Engineer: The target is a YolD-like protein from Paenibacillaceae.

Target sequence: MMIPTEMQWNALLQRHATVTIHAKGQQVTGDLYNVTDEQVILIVPSKQDLFEVISRTDIDDISW

Starting minibinder sequence: MKYLLFRVASDKDLANAVKEGEKIAKEILGIKSGKIYVFVVKKNGKIRGAVLRVADEDESIEDIVRELAKLVEASEEDIVPLKEFPLN

Folding the sequences together gives this model.
Amino acid sequence: MMIPTEMQWNALLQRHATVTIHAKGQQVTGDLYNVTDEQVILIVPSKQDLFEVISRTDIDDISW
Amino acid sequence: MKYLLFRVASDKDLANAVKEGEKIAKEILGIKSGKIYVFVVKKNGKIRGAVLRVADEDESIEDIVRELAKLVEASEEDIVPLKEFPLN
């Protein structure tokens, strides 16, 4: 299980890194748009009008 | 022209998604006025997601459902309108 530290989140966000997040038994891949205390928000590259909103407490694992 | 997709599995999660989605629209997306349309996405009769459409103006629910079904790769019958409200 790999969860970024706050410093790692900030670094990933600054470069709009592409990440794969496993949460609630599903996987979502997208570019980091924003990270708050409560959520991670991704843009799915093939669906530019769609933001995936993932609760940070639901995250089981992230890879980048 | 923004959609916020929350992956939810219960009515409790749905209520939270609507609350958080309005906050995201205002605070992160910087949208100060407009309208929010809320939809439930189902699969096999079960709630799988909530989608908030953030719009500048009034829009056709049927047009949104058609566009959303393509976007999330679901049938239109699995996209259920729930409510709409102004974003102030």

Analyst: All the structures and binding outcomes we discuss are computed predictions, not measurements.

Engineer: With the starting binder as the parent, the design to beat, what does the swap I28R in helix 1 do?

Analyst: Predicted binding is far weaker. The binder's Ile28 rests against the target's Tyr33, Asn34 and Ile41, and with arginine there is no reliable bound arrangement. A long, charged side chain probably suits this largely hydrophobic patch poorly.

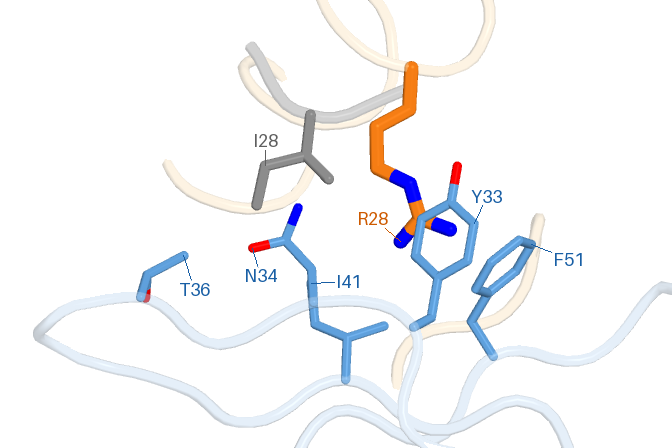
I28R is overlaid on the parent's pose near target Tyr33, Asn34 and Ile41, with the old side chain gray, the new one orange and target residues blue. Throughout, dashed lines are the polar contacts of just the one model drawn; the description keeps to bonds found in a majority of the models.

Engineer: How about L4Q/E20Q, in strand 1 and helix 1?

Analyst: This candidate is predicted to bind much more weakly. In the parent, Leu4 packs against target Phe51 and Val53, while Glu20 hydrogen-bonds to target Gln39. The candidate cannot be placed with confidence. A polar amide facing two hydrophobic side chains is a plausible cause, but the swaps' effects cannot be separated.

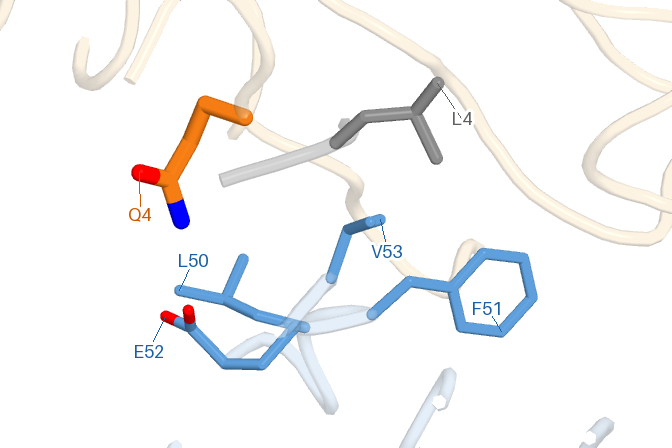
L4Q is shown with target Leu50, Phe51, Glu52 and Val53.

Engineer: What does L4F do at the same strand position?

Analyst: The modelled interface deteriorates. Phenylalanine still meets target Phe51 and Val53, but contacts disappear elsewhere: binder Tyr3 leaves target Leu50, binder Ile28 leaves target Ile41, and binder Leu71 loses its backbone hydrogen bond to target Lys47. The larger ring may shift how the whole binder sits.

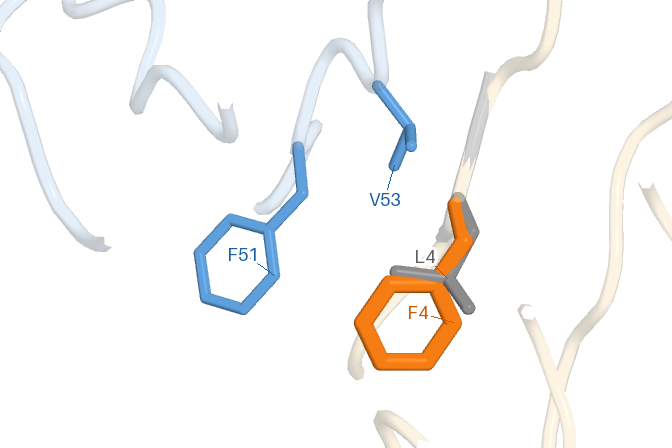
L4F appears beside target Phe51 and Val53.

Engineer: And F6Y, further along strand 1?

Analyst: Predicted binding is much weaker. The binder's Phe6 lies against target Val53, and the tyrosine version has no dependable docking position. Tyrosine adds only a hydroxyl, so the site may lack either room or a hydrogen-bond partner for it.

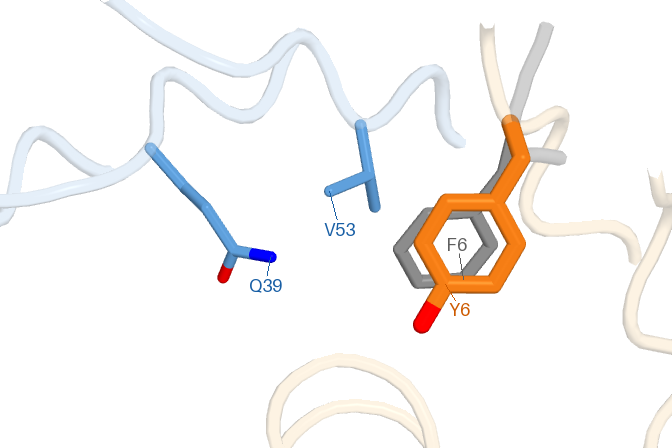
F6Y is drawn with target Gln39 and Val53.

Engineer: What happens with K23L/L29V, both in helix 1?

Analyst: The modelled interface deteriorates sharply. The binder's Lys23 has no persistent target contact, whereas its Leu29 nestles against target Tyr33 and Phe51. With both swaps, the binder's placement becomes uncertain. Valine is shorter and less favorable in a helix than leucine, so it may fail to reach those rings, though K23L could also contribute.

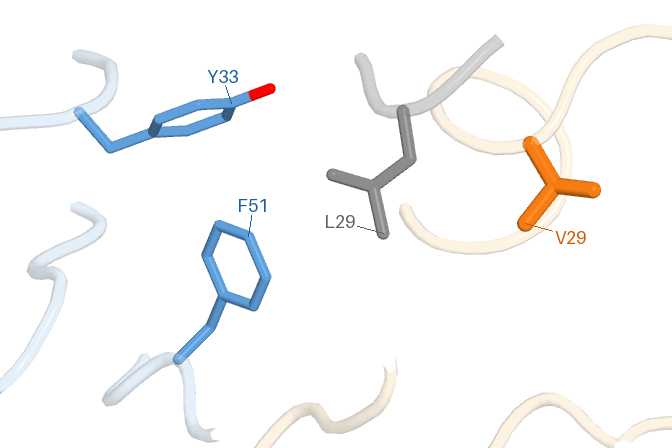
L29V is superimposed on the parent's pose beside target Tyr33 and Phe51.

Engineer: How does D13E in helix 1 fare?

Analyst: It is predicted to bind more tightly and becomes the parent. Both aspartate and glutamate form a salt bridge with Lys24 in a target loop. The extra methylene may let the charges meet more comfortably, but the contacts alone do not explain the gain.

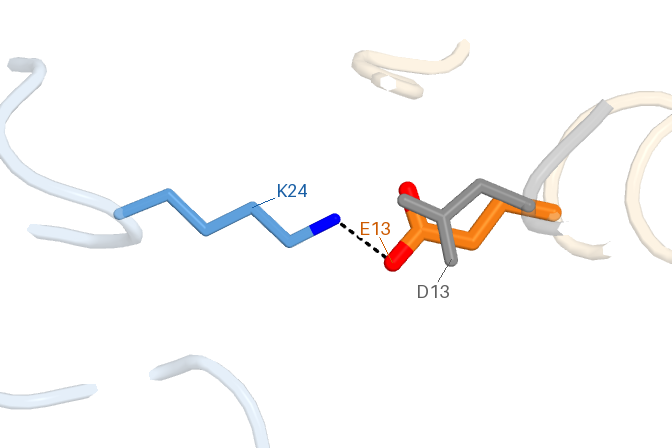
D13E is shown next to target Lys24.

Engineer: With Glu13 carried forward, what about K42I in strand 2?

Analyst: Predicted binding is about the same, so the parent keeps Lys42. Neither side chain makes a lasting contact with the target, which probably explains why trading a charge for a hydrophobic group matters so little here.

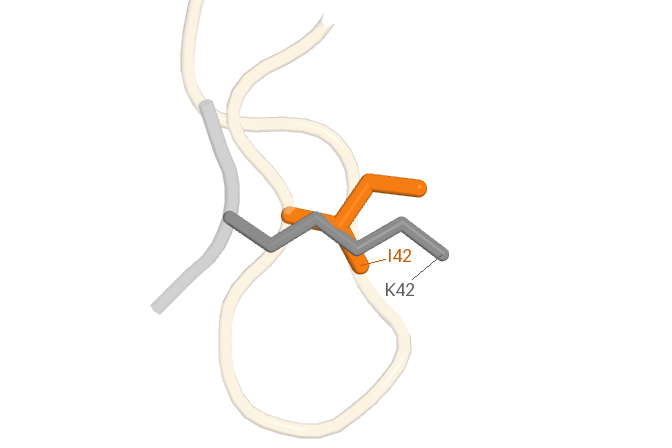
K42I is shown with no target residue near enough to draw.

Engineer: What does L71I do in helix 2?

Analyst: Predicted binding is essentially unchanged, and Leu71 stays in the parent. Both residues make a backbone hydrogen bond to target Lys47. Side-chain packing moves from target Lys47 to Leu50, and binder Glu73 gains a salt bridge with that lysine. The contacts seem to rearrange with no net benefit.

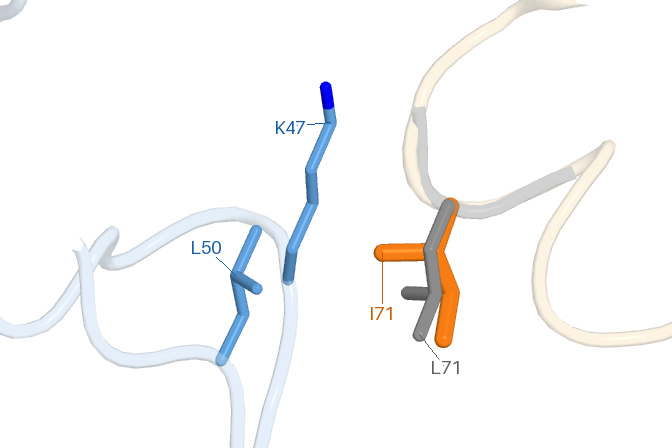
L71I appears with target Lys47 and Leu50.

Engineer: And L71E at that position?

Analyst: That candidate is predicted to bind far more weakly. Leucine provides packing and a backbone hydrogen bond at target Lys47, while glutamate yields no trustworthy complex. Although a nearby lysine could in principle pair with an acid, the tolerance of isoleucine suggests that this site depends on a hydrophobic side chain.

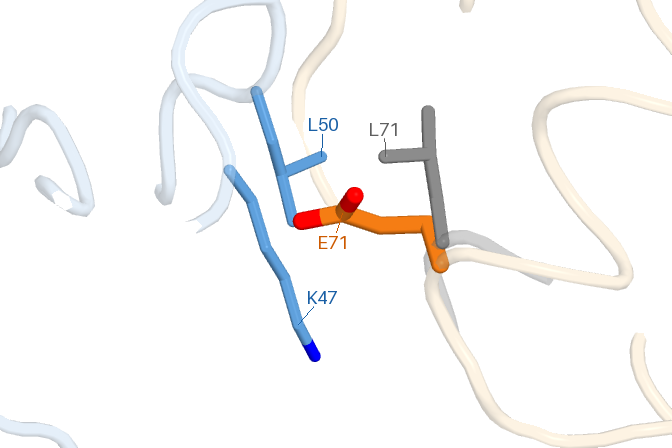
L71E is overlaid on the parent's pose near target Lys47 and Leu50.

Engineer: Back in strand 1, what comes of L5F?

Analyst: The modelled interface deteriorates greatly. The binder's Leu5 makes backbone-to-backbone hydrogen bonds with target Phe51 and Val53, pairing the two strands, and packs against target Glu52. Phenylalanine leaves only glancing contact with Phe51 and Val53. A side-chain swap can thus disturb backbone bonds, perhaps here because this ring fits awkwardly in this parent.

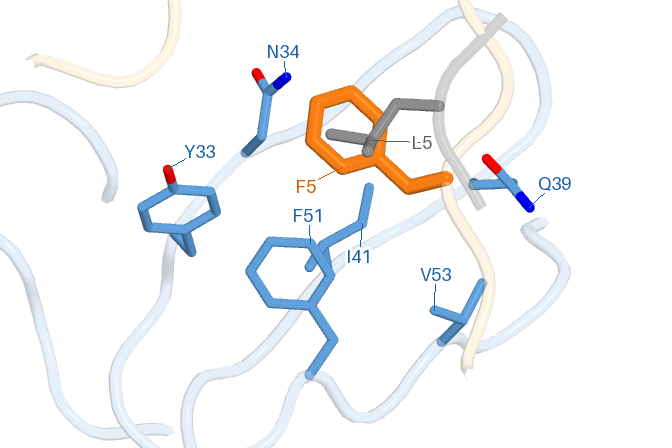
L5F is shown with the old binder laid onto the new pose, near target Tyr33, Ile41, Phe51 and Val53.

Engineer: How about R7E/K32P, in strand 1 and a loop?

Analyst: Predicted binding is far weaker. The parent's Arg7 forms a salt bridge with target Glu52, a hydrogen bond to target Gln26 and a backbone hydrogen bond to target Lys24, and it packs against target Gln26 and Val28. Binder Lys32 has no stable target contact. No convincing complex emerges for the candidate. The reversed charge could repel Glu52, although proline might also distort the binder's loop.

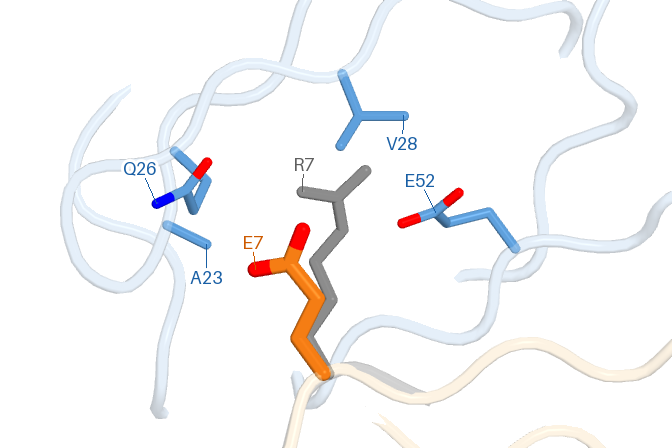
R7E is drawn among target Ala23, Gln26, Val28 and Glu52.

Engineer: What about K2F/I24E, in strand 1 and helix 1?

Analyst: The pair is predicted to bind much more weakly. In this parent, Lys2 only grazes target Asp49, while Ile24 sits against target Ile41 and Val53. The candidate's position on the target is unresolved. Burying a carboxylate against those hydrophobic residues is the likelier problem, but neither swap is isolated.

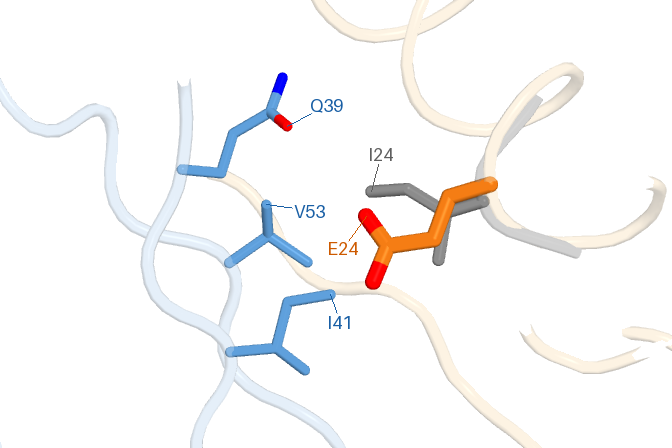
I24E is superimposed on the parent's pose by target Gln39, Ile41 and Val53.

Engineer: What does F6I/R7K do to strand 1?

Analyst: The modelled interface deteriorates severely. Binder Ile6 still touches target Val53, as phenylalanine does. Binder Lys7 retains only packing against target Gln26, losing arginine's hydrogen bonds, its contact with target Val28 and its salt bridge to target Glu52. Positive charge alone may not replace arginine's broad guanidinium group, though losing the aromatic ring could matter too.

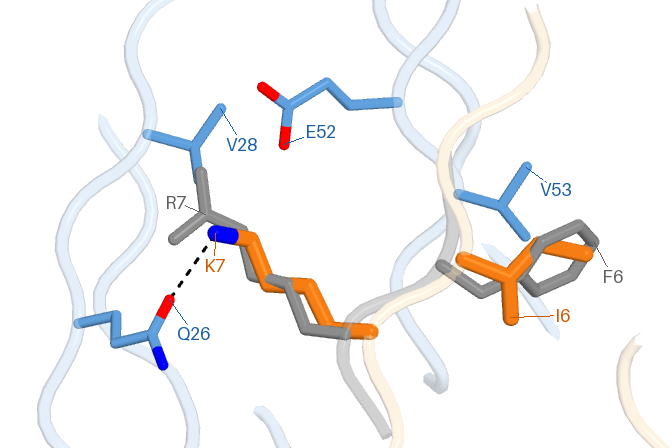
F6I/R7K is shown with target Gln26, Val28, Glu52 and Val53.

Engineer: And I24M in helix 1?

Analyst: Predicted binding is much weaker. Methionine keeps isoleucine's packing against target Ile41 and Val53 and also reaches target Gln39, but binder Glu20 loses its hydrogen bond to that glutamine. The longer, more flexible chain may crowd Gln39 or fill the site less snugly. Touching more residues need not mean fitting better.

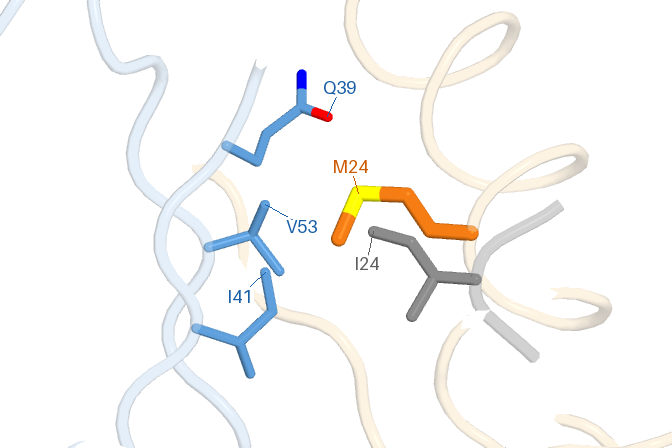
I24M appears beside target Gln39, Ile41 and Val53.

Engineer: How does L5Q/K23G, in strand 1 and helix 1, turn out?

Analyst: It is predicted to bind far more weakly. The parent's Leu5 pairs through its backbone with target Phe51 and Val53 and leans on target Glu52, while its Lys23 just brushes target Glu38. The candidate has no well-defined binding mode. Glycine may destabilize the helix, or glutamine may support the strand pairing less well; either could be responsible.

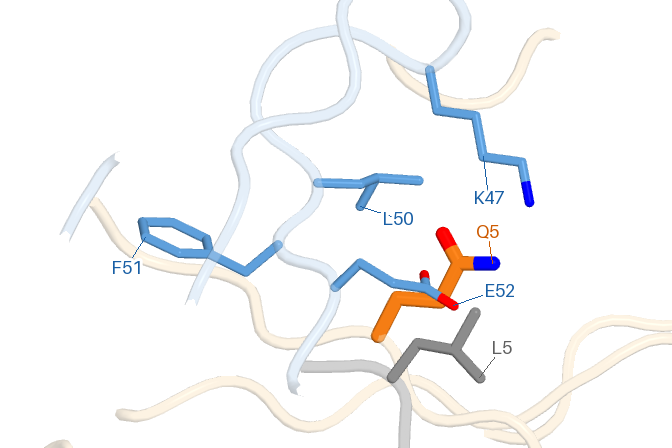
L5Q is drawn with target Lys47, Leu50, Phe51 and Glu52.

Engineer: What about L4K/L29N, in those same two elements?

Analyst: The modelled interface deteriorates drastically. Both binder leucines contact target Phe51, with Leu4 also reaching target Val53 and Leu29 reaching target Tyr33. With lysine and asparagine, no credible placement remains. Together the swaps probably strip the hydrophobic cover from Phe51, though their separate shares are unknown.

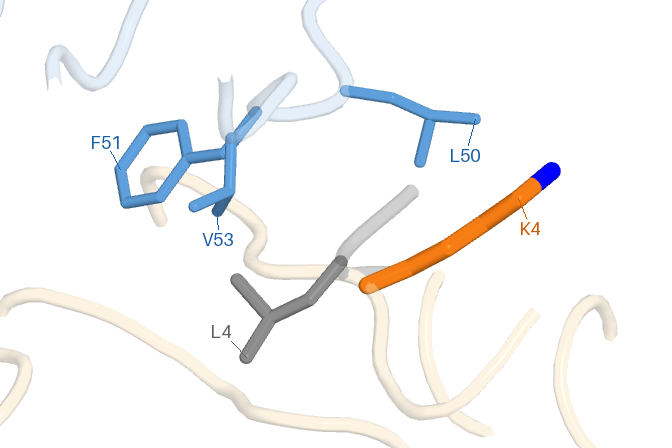
L4K is shown near target Leu50, Phe51 and Val53.

Engineer: What does L4V do by itself?

Analyst: Predicted binding is far weaker. Where leucine packs against target Phe51 and Val53, the shorter valine scarcely reaches them. Since phenylalanine also does worse here, the position seems to need leucine's size and shape as well as its hydrophobicity.

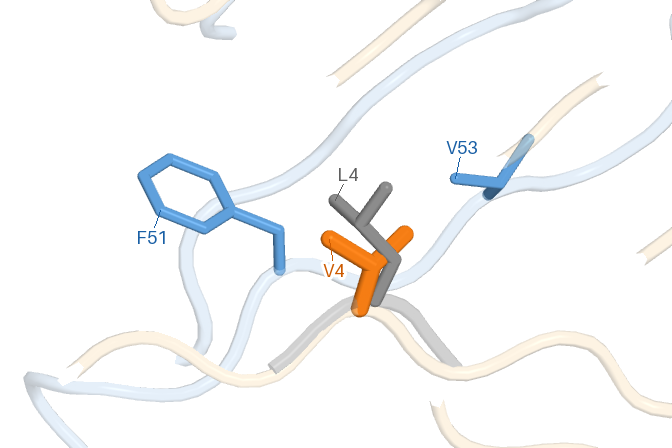
L4V appears with target Phe51 and Val53.

Engineer: How about L5R/E20S, in strand 1 and helix 1?

Analyst: Predicted binding is stronger, and this candidate becomes the parent. Binder Arg5 keeps the backbone hydrogen bonds to target Phe51 and Val53 and the packing against target Glu52, and it adds a salt bridge with Glu52. Binder Ser20 preserves the hydrogen bond to target Gln39 while removing a negative charge close to target Glu38. Added attraction and reduced repulsion are both plausible, and neither swap can take sole credit.

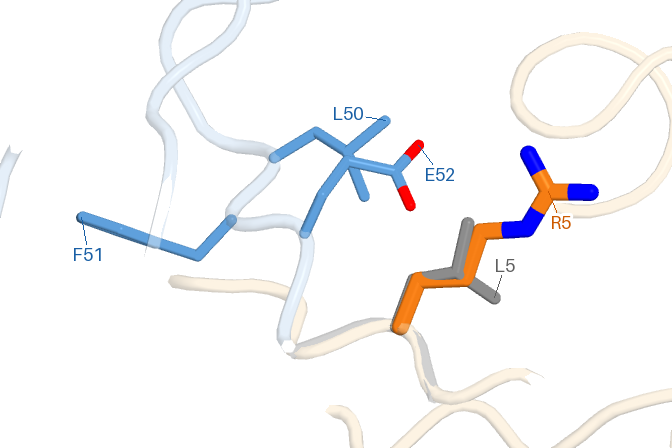
L5R is drawn beside target Leu50, Phe51 and Glu52.

Engineer: On that parent, what does R5W/R7L do in strand 1?

Analyst: It is predicted to bind more weakly, so the parent keeps both arginines. Binder Trp5 maintains the strand pairing and packs against target Glu52, so a large ring can fit here, but the salt bridge is gone. Binder Leu7 merely rests against target Lys24, giving up arginine's hydrogen bonds, its packing with target Gln26 and its own bridge to Glu52. Losing this polar network probably accounts for the decline.

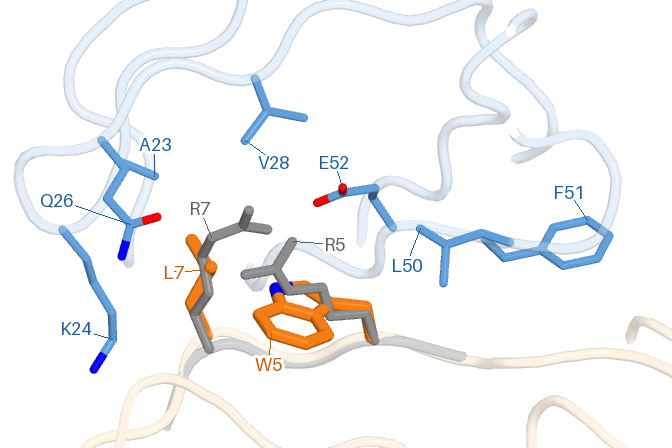
R5W/R7L is shown with target residues including Lys24, Gln26, Phe51 and Glu52.

Engineer: Which design comes out best overall?

Analyst: The one carrying L5R/D13E/E20S. It is predicted to bind far more tightly than the starting binder, and its interface is modelled with confidence.

Final sequence: MKYLRFRVASDKELANAVKSGEKIAKEILGIKSGKIYVFVVKKNGKIRGAVLRVADEDESIEDIVRELAKLVEASEEDIVPLKEFPLN

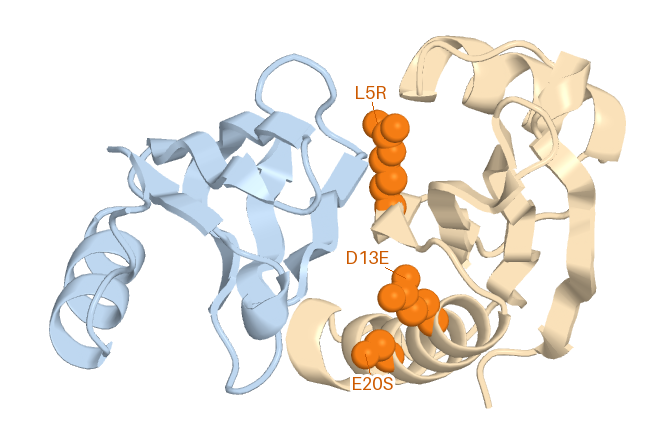
The whole final complex shows the target in pale blue and the binder in pale orange, with side chains that differ from the start as orange spheres.

Engineer: So what does this target want from a binder?

Analyst: The predictions favor a strand that pairs with the target's own, with backbone hydrogen bonds from binder positions 3 and 5 to target Asp49, Phe51 and Val53. Alongside it, they favor closely fitted hydrophobic side chains: binder Leu4, Phe6, Ile24, Ile28 and Leu29 cover the patch formed by target Tyr33, Ile41, Phe51 and Val53. Binder position 71 accepts leucine or isoleucine near target Lys47 and Leu50.

Around that core, the favored design has arginines at positions 5 and 7 facing target Glu52, glutamate at 13 for target Lys24, and a neutral serine at 20 that hydrogen-bonds to target Gln39 without repelling target Glu38.

The predictions disfavor charged or polar groups on the hydrophobic patch, an acid at binder position 71, and candidates that give up binder Arg7. They also argue against treating conservative swaps in the core as safe, since L4V, F6Y and I24M each make predicted binding far weaker.